Mutating a helical minibinder against an IPT/TIG domain-containing protein

The target is an IPT/TIG domain-containing protein from Acidobacteriota, possibly a single domain of it: MNRYHLKTMQRCLALAIGAALFASSCSDPVAPATPTPAAPTVSESFTGTLLPLGPPDTHPFSVSQIGGIEVTLTGVTPSAAVGLGIGTPSGANCLLLDNLAPIVAAPNAQMRGTATVTGNFCISVFDVGNLVESVNYTVTVLHS

The starting design is a 78-residue minibinder: NFLKRRYENAKDFFEKQKDKNKKYAETFKKFLKKIAELLKKYGYDDDDDDDDDEKERKLLKEYKKMNKEFIYKLAKQQ

Co-folded model of the target and the binder:
């Protein structure tokens, strides 16, 4: 009994050390795009409207497996560039990660990241100061 | 003035992101410079605002042209 508990605690401690090394890299749930993450298997599309100088739009999605995230601005009408970011939900807001900078996306631009944990994430779509009129957009998210 | 507020928001976003995302930074910086020059051309480069509707209409028209060029340049990079 005690010998098996000690071995179980040693293996949990070794896994904890290994997890601590991954946890050091996993302190942020989404990492910047790097060499080839696992291909995403889920596709979701979100639509919305941005007002000039208006609040950001937030679109939650759930990741059930560690892997790649790919966000594409698949349409914007009238044509414009918009901000895109990936973050974690915080109430009604999308709290963007410090180490995954948002982009200024032209139509069909793509943003990539890697989910290093499962759970809830979000897309932020926002005016970066360049909108002169309201725009209707579509973003397509590929994730695991 | 509508463009000055947009410029201030865009400049703040650029300053926060310029070192983190170099892919679009030069194109966005050039766009901001063109907006600043346009504001100066119409006398909006300070906090003093002029409420001339015809002047603001012309400003918006020029800004729309600059915005189309900016989107085109971004799309070539992305």
């Amino acid at each position: 009994m005690n010998r098996y508990h000690l071995k179980t605690m040693q293996r949990c401690l070794a896994l904890a050390i290994g997890a601590a090394l991954f946890a050091s890299s996993c302190s942020d749930p989404v990492a910047p795009a790097t060499p080839t993450p696992a291909a995403p298997t889920v596709s979701e599309s979100f639509t919305g409207t941005l007002l000039p100088l208006g609040p950001p739009d937030t679109h939650p999605f759930s990741v059930s497996q560690i892997g790649g995230i790919e966000v594409t601005l698949t349409g914007v009408t009238p044509s414009a560039a918009v901000g895109l970011g990936i973050g974690t939900p915080s109430g009604a807001n999308c709290l963007l990660l410090d180490n995954l900078a948002p982009i200024v996306a032209a139509p069909n631009a793509q943003m990539r990241g890697t989910a290093t944990v499962t759970g809830n994430f979000c897309i932020s779509v926002f005016d970066v100061g360049n909108l002169v009129e309201s725009v209707n957009y579509t973003v397509t998210v590929l994730h695991s | 003035n509508f463009l000055k507020r947009r410029y201030e928001n865009a400049k703040d976003f650029f300053e926060k992101q310029k070192d983190k995302n170099k892919k679009y930074a030069e194109t966005f910086k050039k766009f901001l410079k063109k907006i600043a020059e346009l504001l100066k051309k119409y006398g909006y480069d300070d906090d003093d605002d002029d409420d001339d509707d015809e002047k603001e209409r012309k400003l918006l028209k020029e800004y729309k042209k600059m915005n189309k060029e900016f989107i085109y340049k971004l799309a070539k990079q992305q």

The site combines a nonpolar patch on the target's strands, including I103, V104 and F126, with neighboring loops that offer backbone groups for hydrogen bonding. Three binder helices meet this surface. All structures and outcomes here are computed predictions, not laboratory measurements. Each mutant is made from, and compared with, the best design so far, called the template.

1. What does F to G at position 31, in helix 2, do? Result: The mutant is a far poorer predicted binder. The template's F31 rests against target N130, while the mutant cannot be placed reliably. Glycine removes the ring and tends to loosen helices, so both contact and fold may suffer.

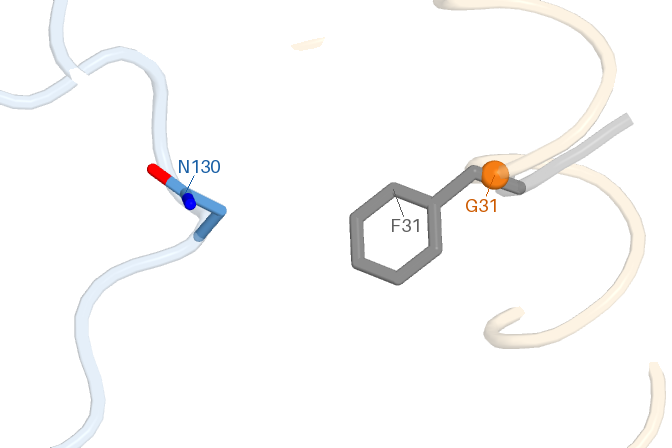
F to G at position 31, laid onto the template's pose, with the old side chain gray, the new residue orange and target N130 blue. Dashes in these pictures mark polar contacts in a single prediction; the text follows the consensus of the predictions, so the two can differ.

2. What about N to I at position 21 with Y to V at position 24? Result: This pair makes a poorer predicted binder. In the template, loop residue N21 hydrogen-bonds to the backbone of target P102, and Y24 in helix 2 touches target I103. The mutant's placement is uncertain. Isoleucine's side chain cannot form that bond and valine has less reach, so either could be responsible.

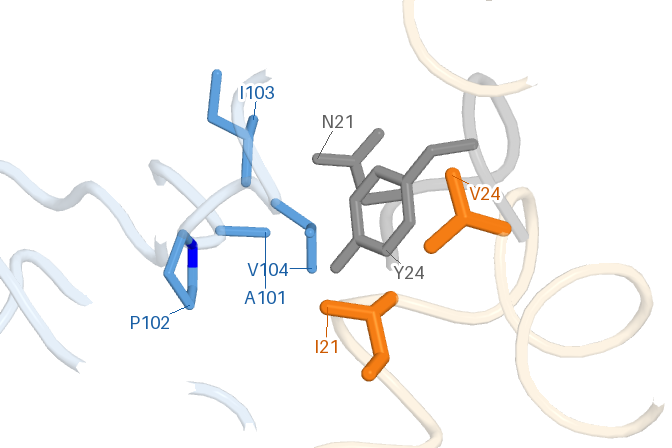
N to I at position 21 and Y to V at position 24, near target P102 and I103.

3. How does L to K at position 74, in helix 3, fare? Result: It gives a much poorer predicted binder. The binder's L74 lies against target V104, and with lysine no dependable arrangement emerges. A charged group is probably costly to bury against this nonpolar patch.

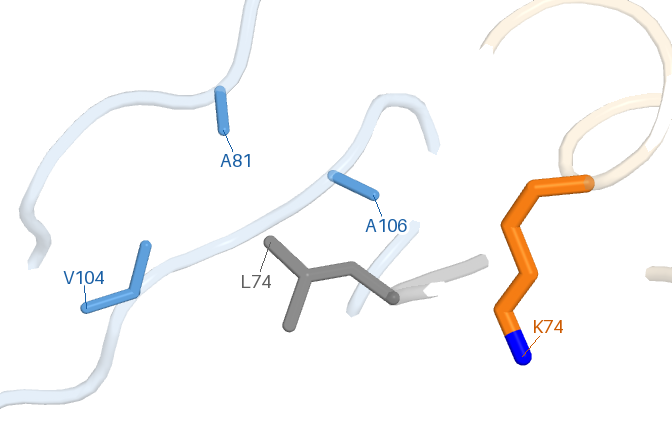
L to K at position 74, overlaid on the template's pose beside target A81, V104 and A106.

4. What follows from Q to N at position 17 and I to T at position 71? Result: The mutant is a better predicted binder and becomes the template. In helix 1, N17 keeps the contact with target P102. In helix 3, T71 still touches target A80 but trades contact with P107 for a hydrogen bond to the A81 backbone. Binder N67 also replaces Y63 in bonding to the backbone of target N130. A small hydroxyl-bearing side chain plausibly suits the loop, though neither mutation is tested alone.

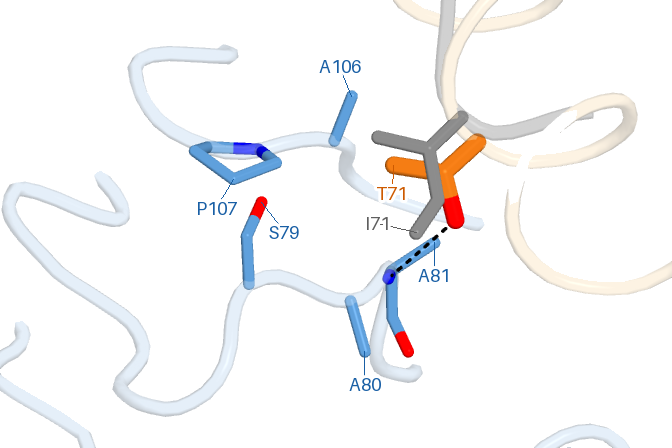
I to T at position 71, with target A80, A81 and P107.

5. What happens with N to R at position 9, in helix 1? Result: A better predicted binder emerges and is carried forward. The old asparagine only grazes target L53, V128 and G129. Arginine lies against all three, hydrogen-bonds to the backbones of target L53 and G54, and forms a salt bridge with target D127. Its length and its several hydrogen-bond donors appear to let it span two loops.

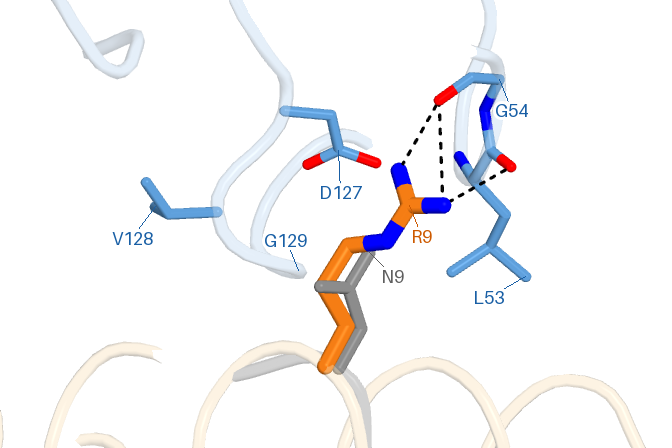
N to R at position 9, among target L53, G54, D127, V128 and G129.

6. How do Y to H at position 63 and L to D at position 74 compare with the template? Result: Together they make a far poorer predicted binder. In the template's helix 3, Y63 bonds to the target's G129 backbone and touches its N130 and V132, while L74 covers target V104. The mutant has no reliable placement. Charge at position 74 is again a suspect, but the smaller ring at 63 may contribute.

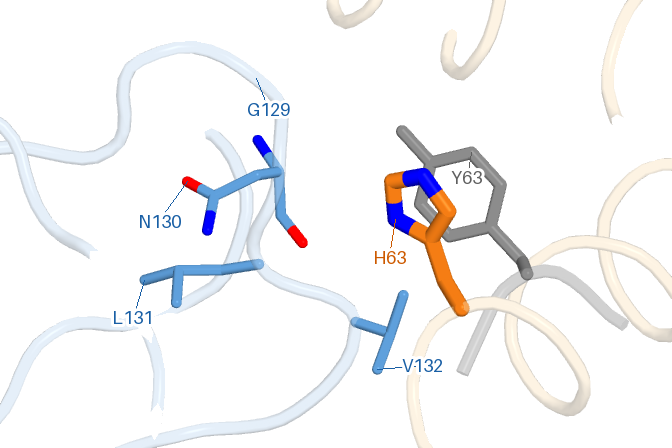
Y to H at position 63, beside target G129 through V132.

7. What does N to T at position 17 change? Result: The mutant is a comparable predicted binder, and the template stays. Both small polar side chains touch target P102. Elsewhere, helix 1 gains contacts with target G129 and V132, while binder R9 loses its salt bridge and Y63 its hydrogen bond. These shifts may offset one another.

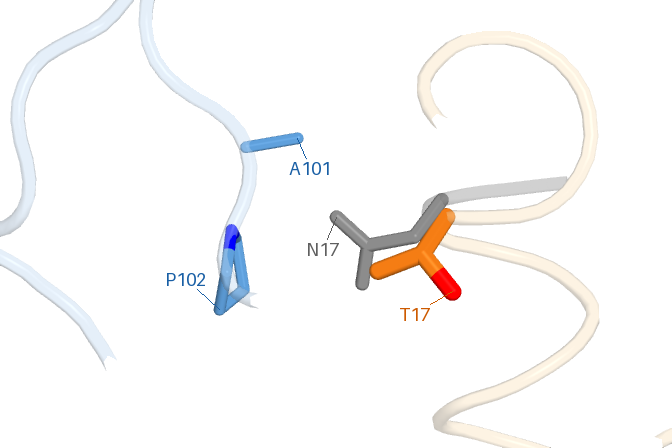
N to T at position 17, next to target A101 and P102.

8. What comes of R to I at position 9 plus F to I at position 13? Result: This is a much poorer predicted binder. Of arginine's partners, I9 retains only target G129. Binder F13, a helical turn away, spans target P102, V104, F126 and V128, whereas I13 reaches only V128. Lost polar bonds and reduced nonpolar coverage could both matter.

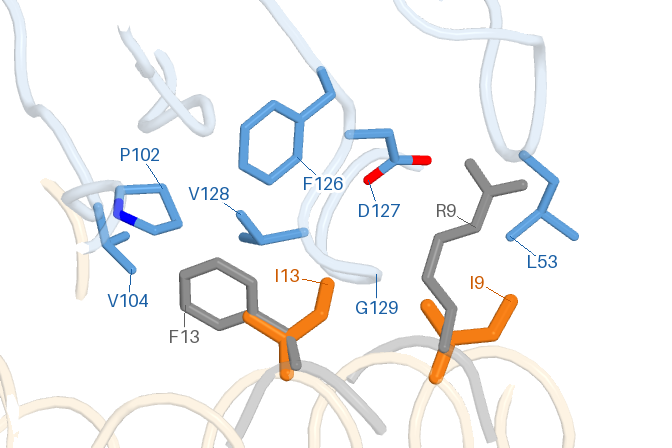
R to I at position 9 and F to I at position 13, with target L53, V104, F126, D127 and V128.

9. And F to N at position 13 with N to Q at position 17? Result: The pair yields a far poorer predicted binder. Binder N13 keeps only target V128, while Q17 still meets target P102. Since the starting design also carries glutamine there, losing the ring over the nonpolar patch seems the likelier cause.

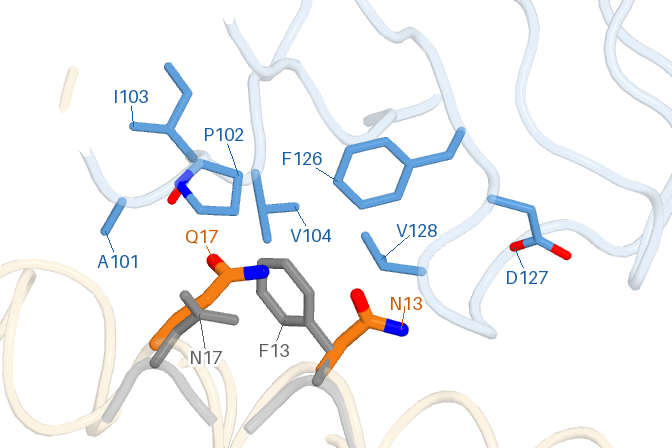
F to N at position 13 and N to Q at position 17, facing target P102, V104, F126 and V128.

10. What is the effect of R to K at position 6 and F to H at position 31? Result: The mutant is a poorer predicted binder. In helix 1, K6 keeps arginine's contacts with target L53 and L131 and adds others, including a salt bridge to target D127, which binder R9 loses. H31 has no stable hold on target N130, and binder Y63 also stops packing there. New contacts in one place apparently need not repay losses in another.

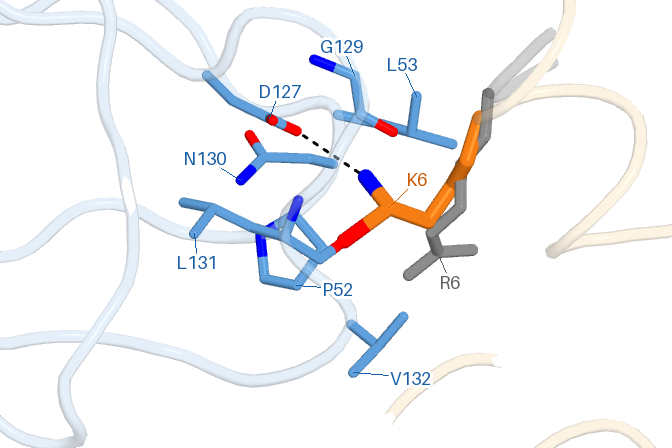
R to K at position 6, with target L53, D127, G129, L131 and V132.

11. How do F to K at position 2 and F to M at position 28 fare? Result: They give a better predicted binder, the new template. Position 2, in helix 1, only brushes target L53 before and after. In helix 2, F28 contacts target V104 and V128, while M28 just grazes V104. Binder Q78 gains contact with target A106 and loses its bond to the V104 backbone. These contacts do not explain the gain.

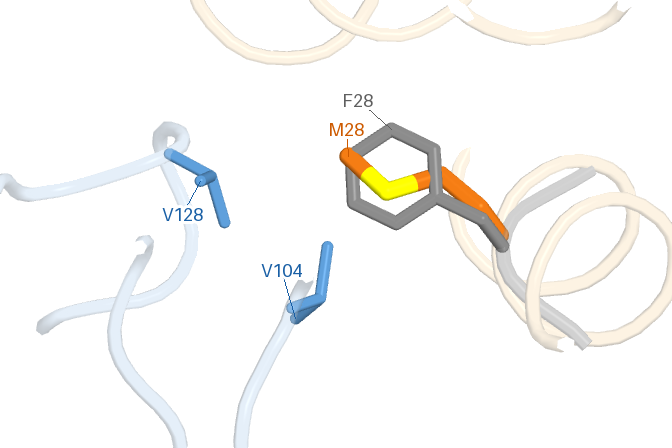
F to M at position 28, near target V104 and V128.

12. What about R to Y at position 9 with N to E at position 67? Result: The outcome is a far poorer predicted binder. Tyrosine bonds to the target's D127 backbone but lacks arginine's salt bridge and its bonds to target L53 and G54. In helix 3, E67 still bonds to target N130, but no longer to its backbone. Binder R6 and A10 also lose bonds to the target backbone, suggesting a wider loosening.

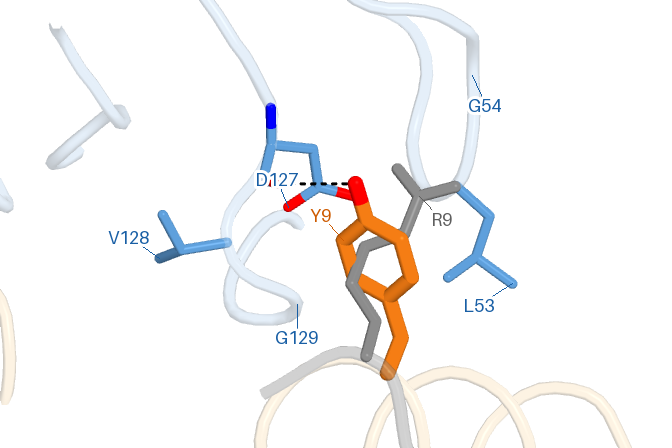
R to Y at position 9, among target L53, G54 and D127 through G129.

13. What does K to E at position 2 do? Result: It makes a much poorer predicted binder. Both side chains scarcely reach target L53, so contacts do not account for the drop. Reversing the charge might disturb the binder's own helices or its longer-range attraction to acidic target residues.

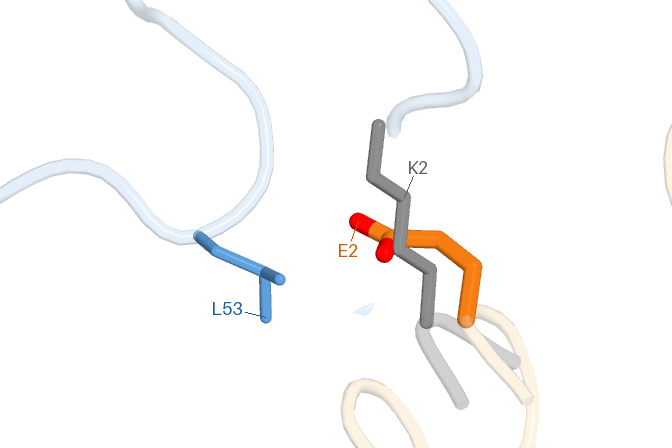
K to E at position 2, near target L53.

14. What happens with L to K at position 60 and N to S at position 67? Result: The mutant is a far poorer predicted binder. Position 60, in helix 3, loses a faint contact with target V132. Binder S67 keeps the hydrogen bonds to target N130, but neither it nor Y63 packs against that residue, and binder Q78 stops packing against target A106. A close fit around N130 may matter alongside the bonds.

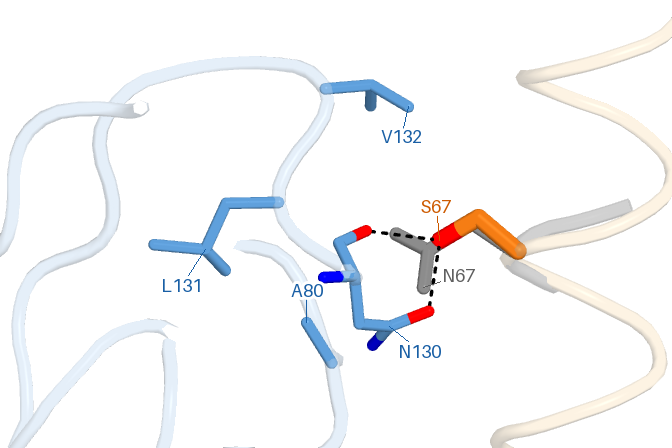
N to S at position 67, with target A80, N130, L131 and V132.

15. How does R to A at position 6 fare with K to H at position 20? Result: A poorer predicted binder comes out. Alanine touches target G129 in place of arginine's contact with target L53 and bond to L131. In helix 1, H20 keeps lysine's contact with target A101. Binder Y63 and N67 lose some of their hold on target N130, and either mutation could be the cause.

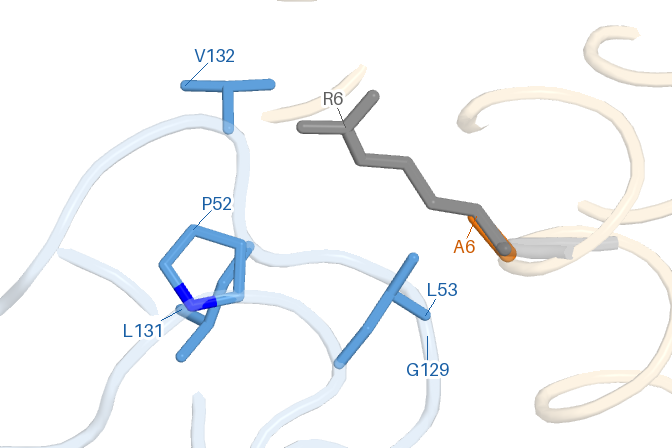
R to A at position 6, beside target L53, G129 and L131.

16. And R to A at position 6 with L to K at position 60? Result: This is about as good a predicted binder as the template, which stays. Binder A6 again shifts to target G129, and K60, like leucine, skims target V132. Both mutations seem tolerable, which points tentatively to S67 in mutant 14 and H20 in mutant 15 as the costly changes.

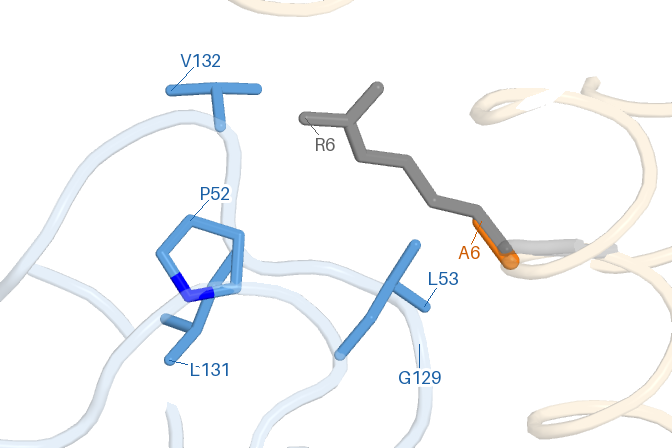
R to A at position 6, with target P52, L53, G129, L131 and V132.

17. What follows from N to A at position 67 and F to H at position 70? Result: The two produce a much poorer predicted binder. In the template, N67 bonds to target N130, and F70, a turn along helix 3, bridges target V104 and N130. The mutant cannot be positioned with confidence. Alanine's side chain makes no hydrogen bonds and histidine is more polar than phenylalanine, so both may hurt.

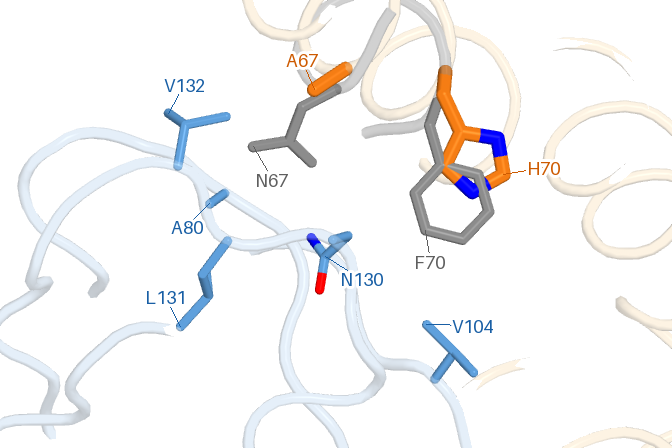
N to A at position 67 and F to H at position 70, laid onto the template's pose near target V104 and N130.

18. What comes of R to Y at position 9 with Q to W at position 78? Result: The mutant is a far poorer predicted binder. Its placement is unreliable. The template's terminal Q78 bonds to the backbones of target A106 and P107, which bulky tryptophan may be unable to match. Tyrosine also replaces the loop-spanning R9, as in mutant 12, so the blame cannot be divided.

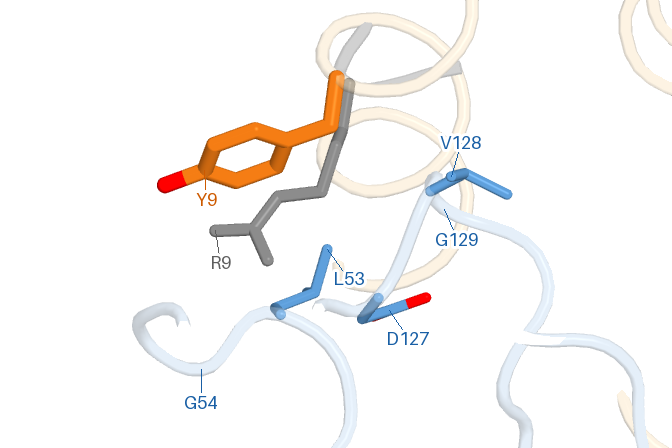
R to Y at position 9, overlaid on the template's pose by target L53, G54 and D127.

The best design is mutant 11, a far better predicted binder than the start, with a confidently modelled interface. It carries F to K at position 2, N to R at position 9, Q to N at position 17, F to M at position 28 and I to T at position 71.

Its sequence is: NKLKRRYERAKDFFEKNKDKNKKYAETMKKFLKKIAELLKKYGYDDDDDDDDDEKERKLLKEYKKMNKEFTYKLAKQQ

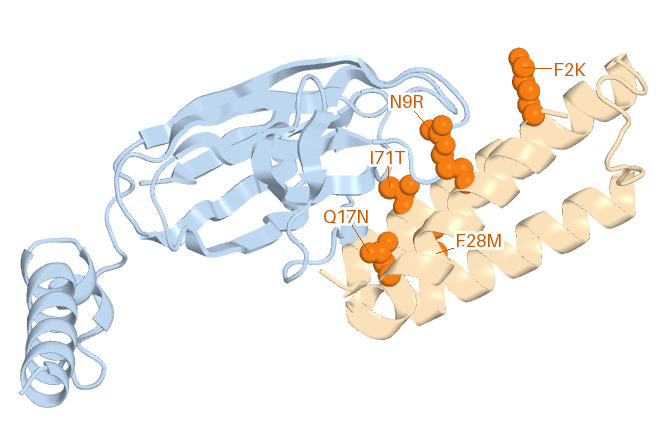
The final complex, with the target pale blue, the binder pale orange and side chains that differ from the start as orange spheres.

What does this target want from a binder? The predictions favor nonpolar cover around target V104, supplied by the binder's F13, F70 and L74. They also favor a close fit around target N130, from aromatic rings at binder positions 31, 63 and 70 and a hydrogen-bonding asparagine at 67.

Around that core, the predictions favor side chains that bond to the target's loop backbones. Arginine at binder position 9 is the clearest case, while the support for T71 and Q78 comes from paired mutations. Binder position 17 accepts asparagine or threonine, and positions 6 and 60 seem to allow some change.

The changes to avoid in the binder are glycine at 31, charge at 74 and glutamate at 2, and probably also replacing R9 or N67 or removing the ring at 13. Position 2 shows that even a residue with almost no target contact can strongly affect predicted binding.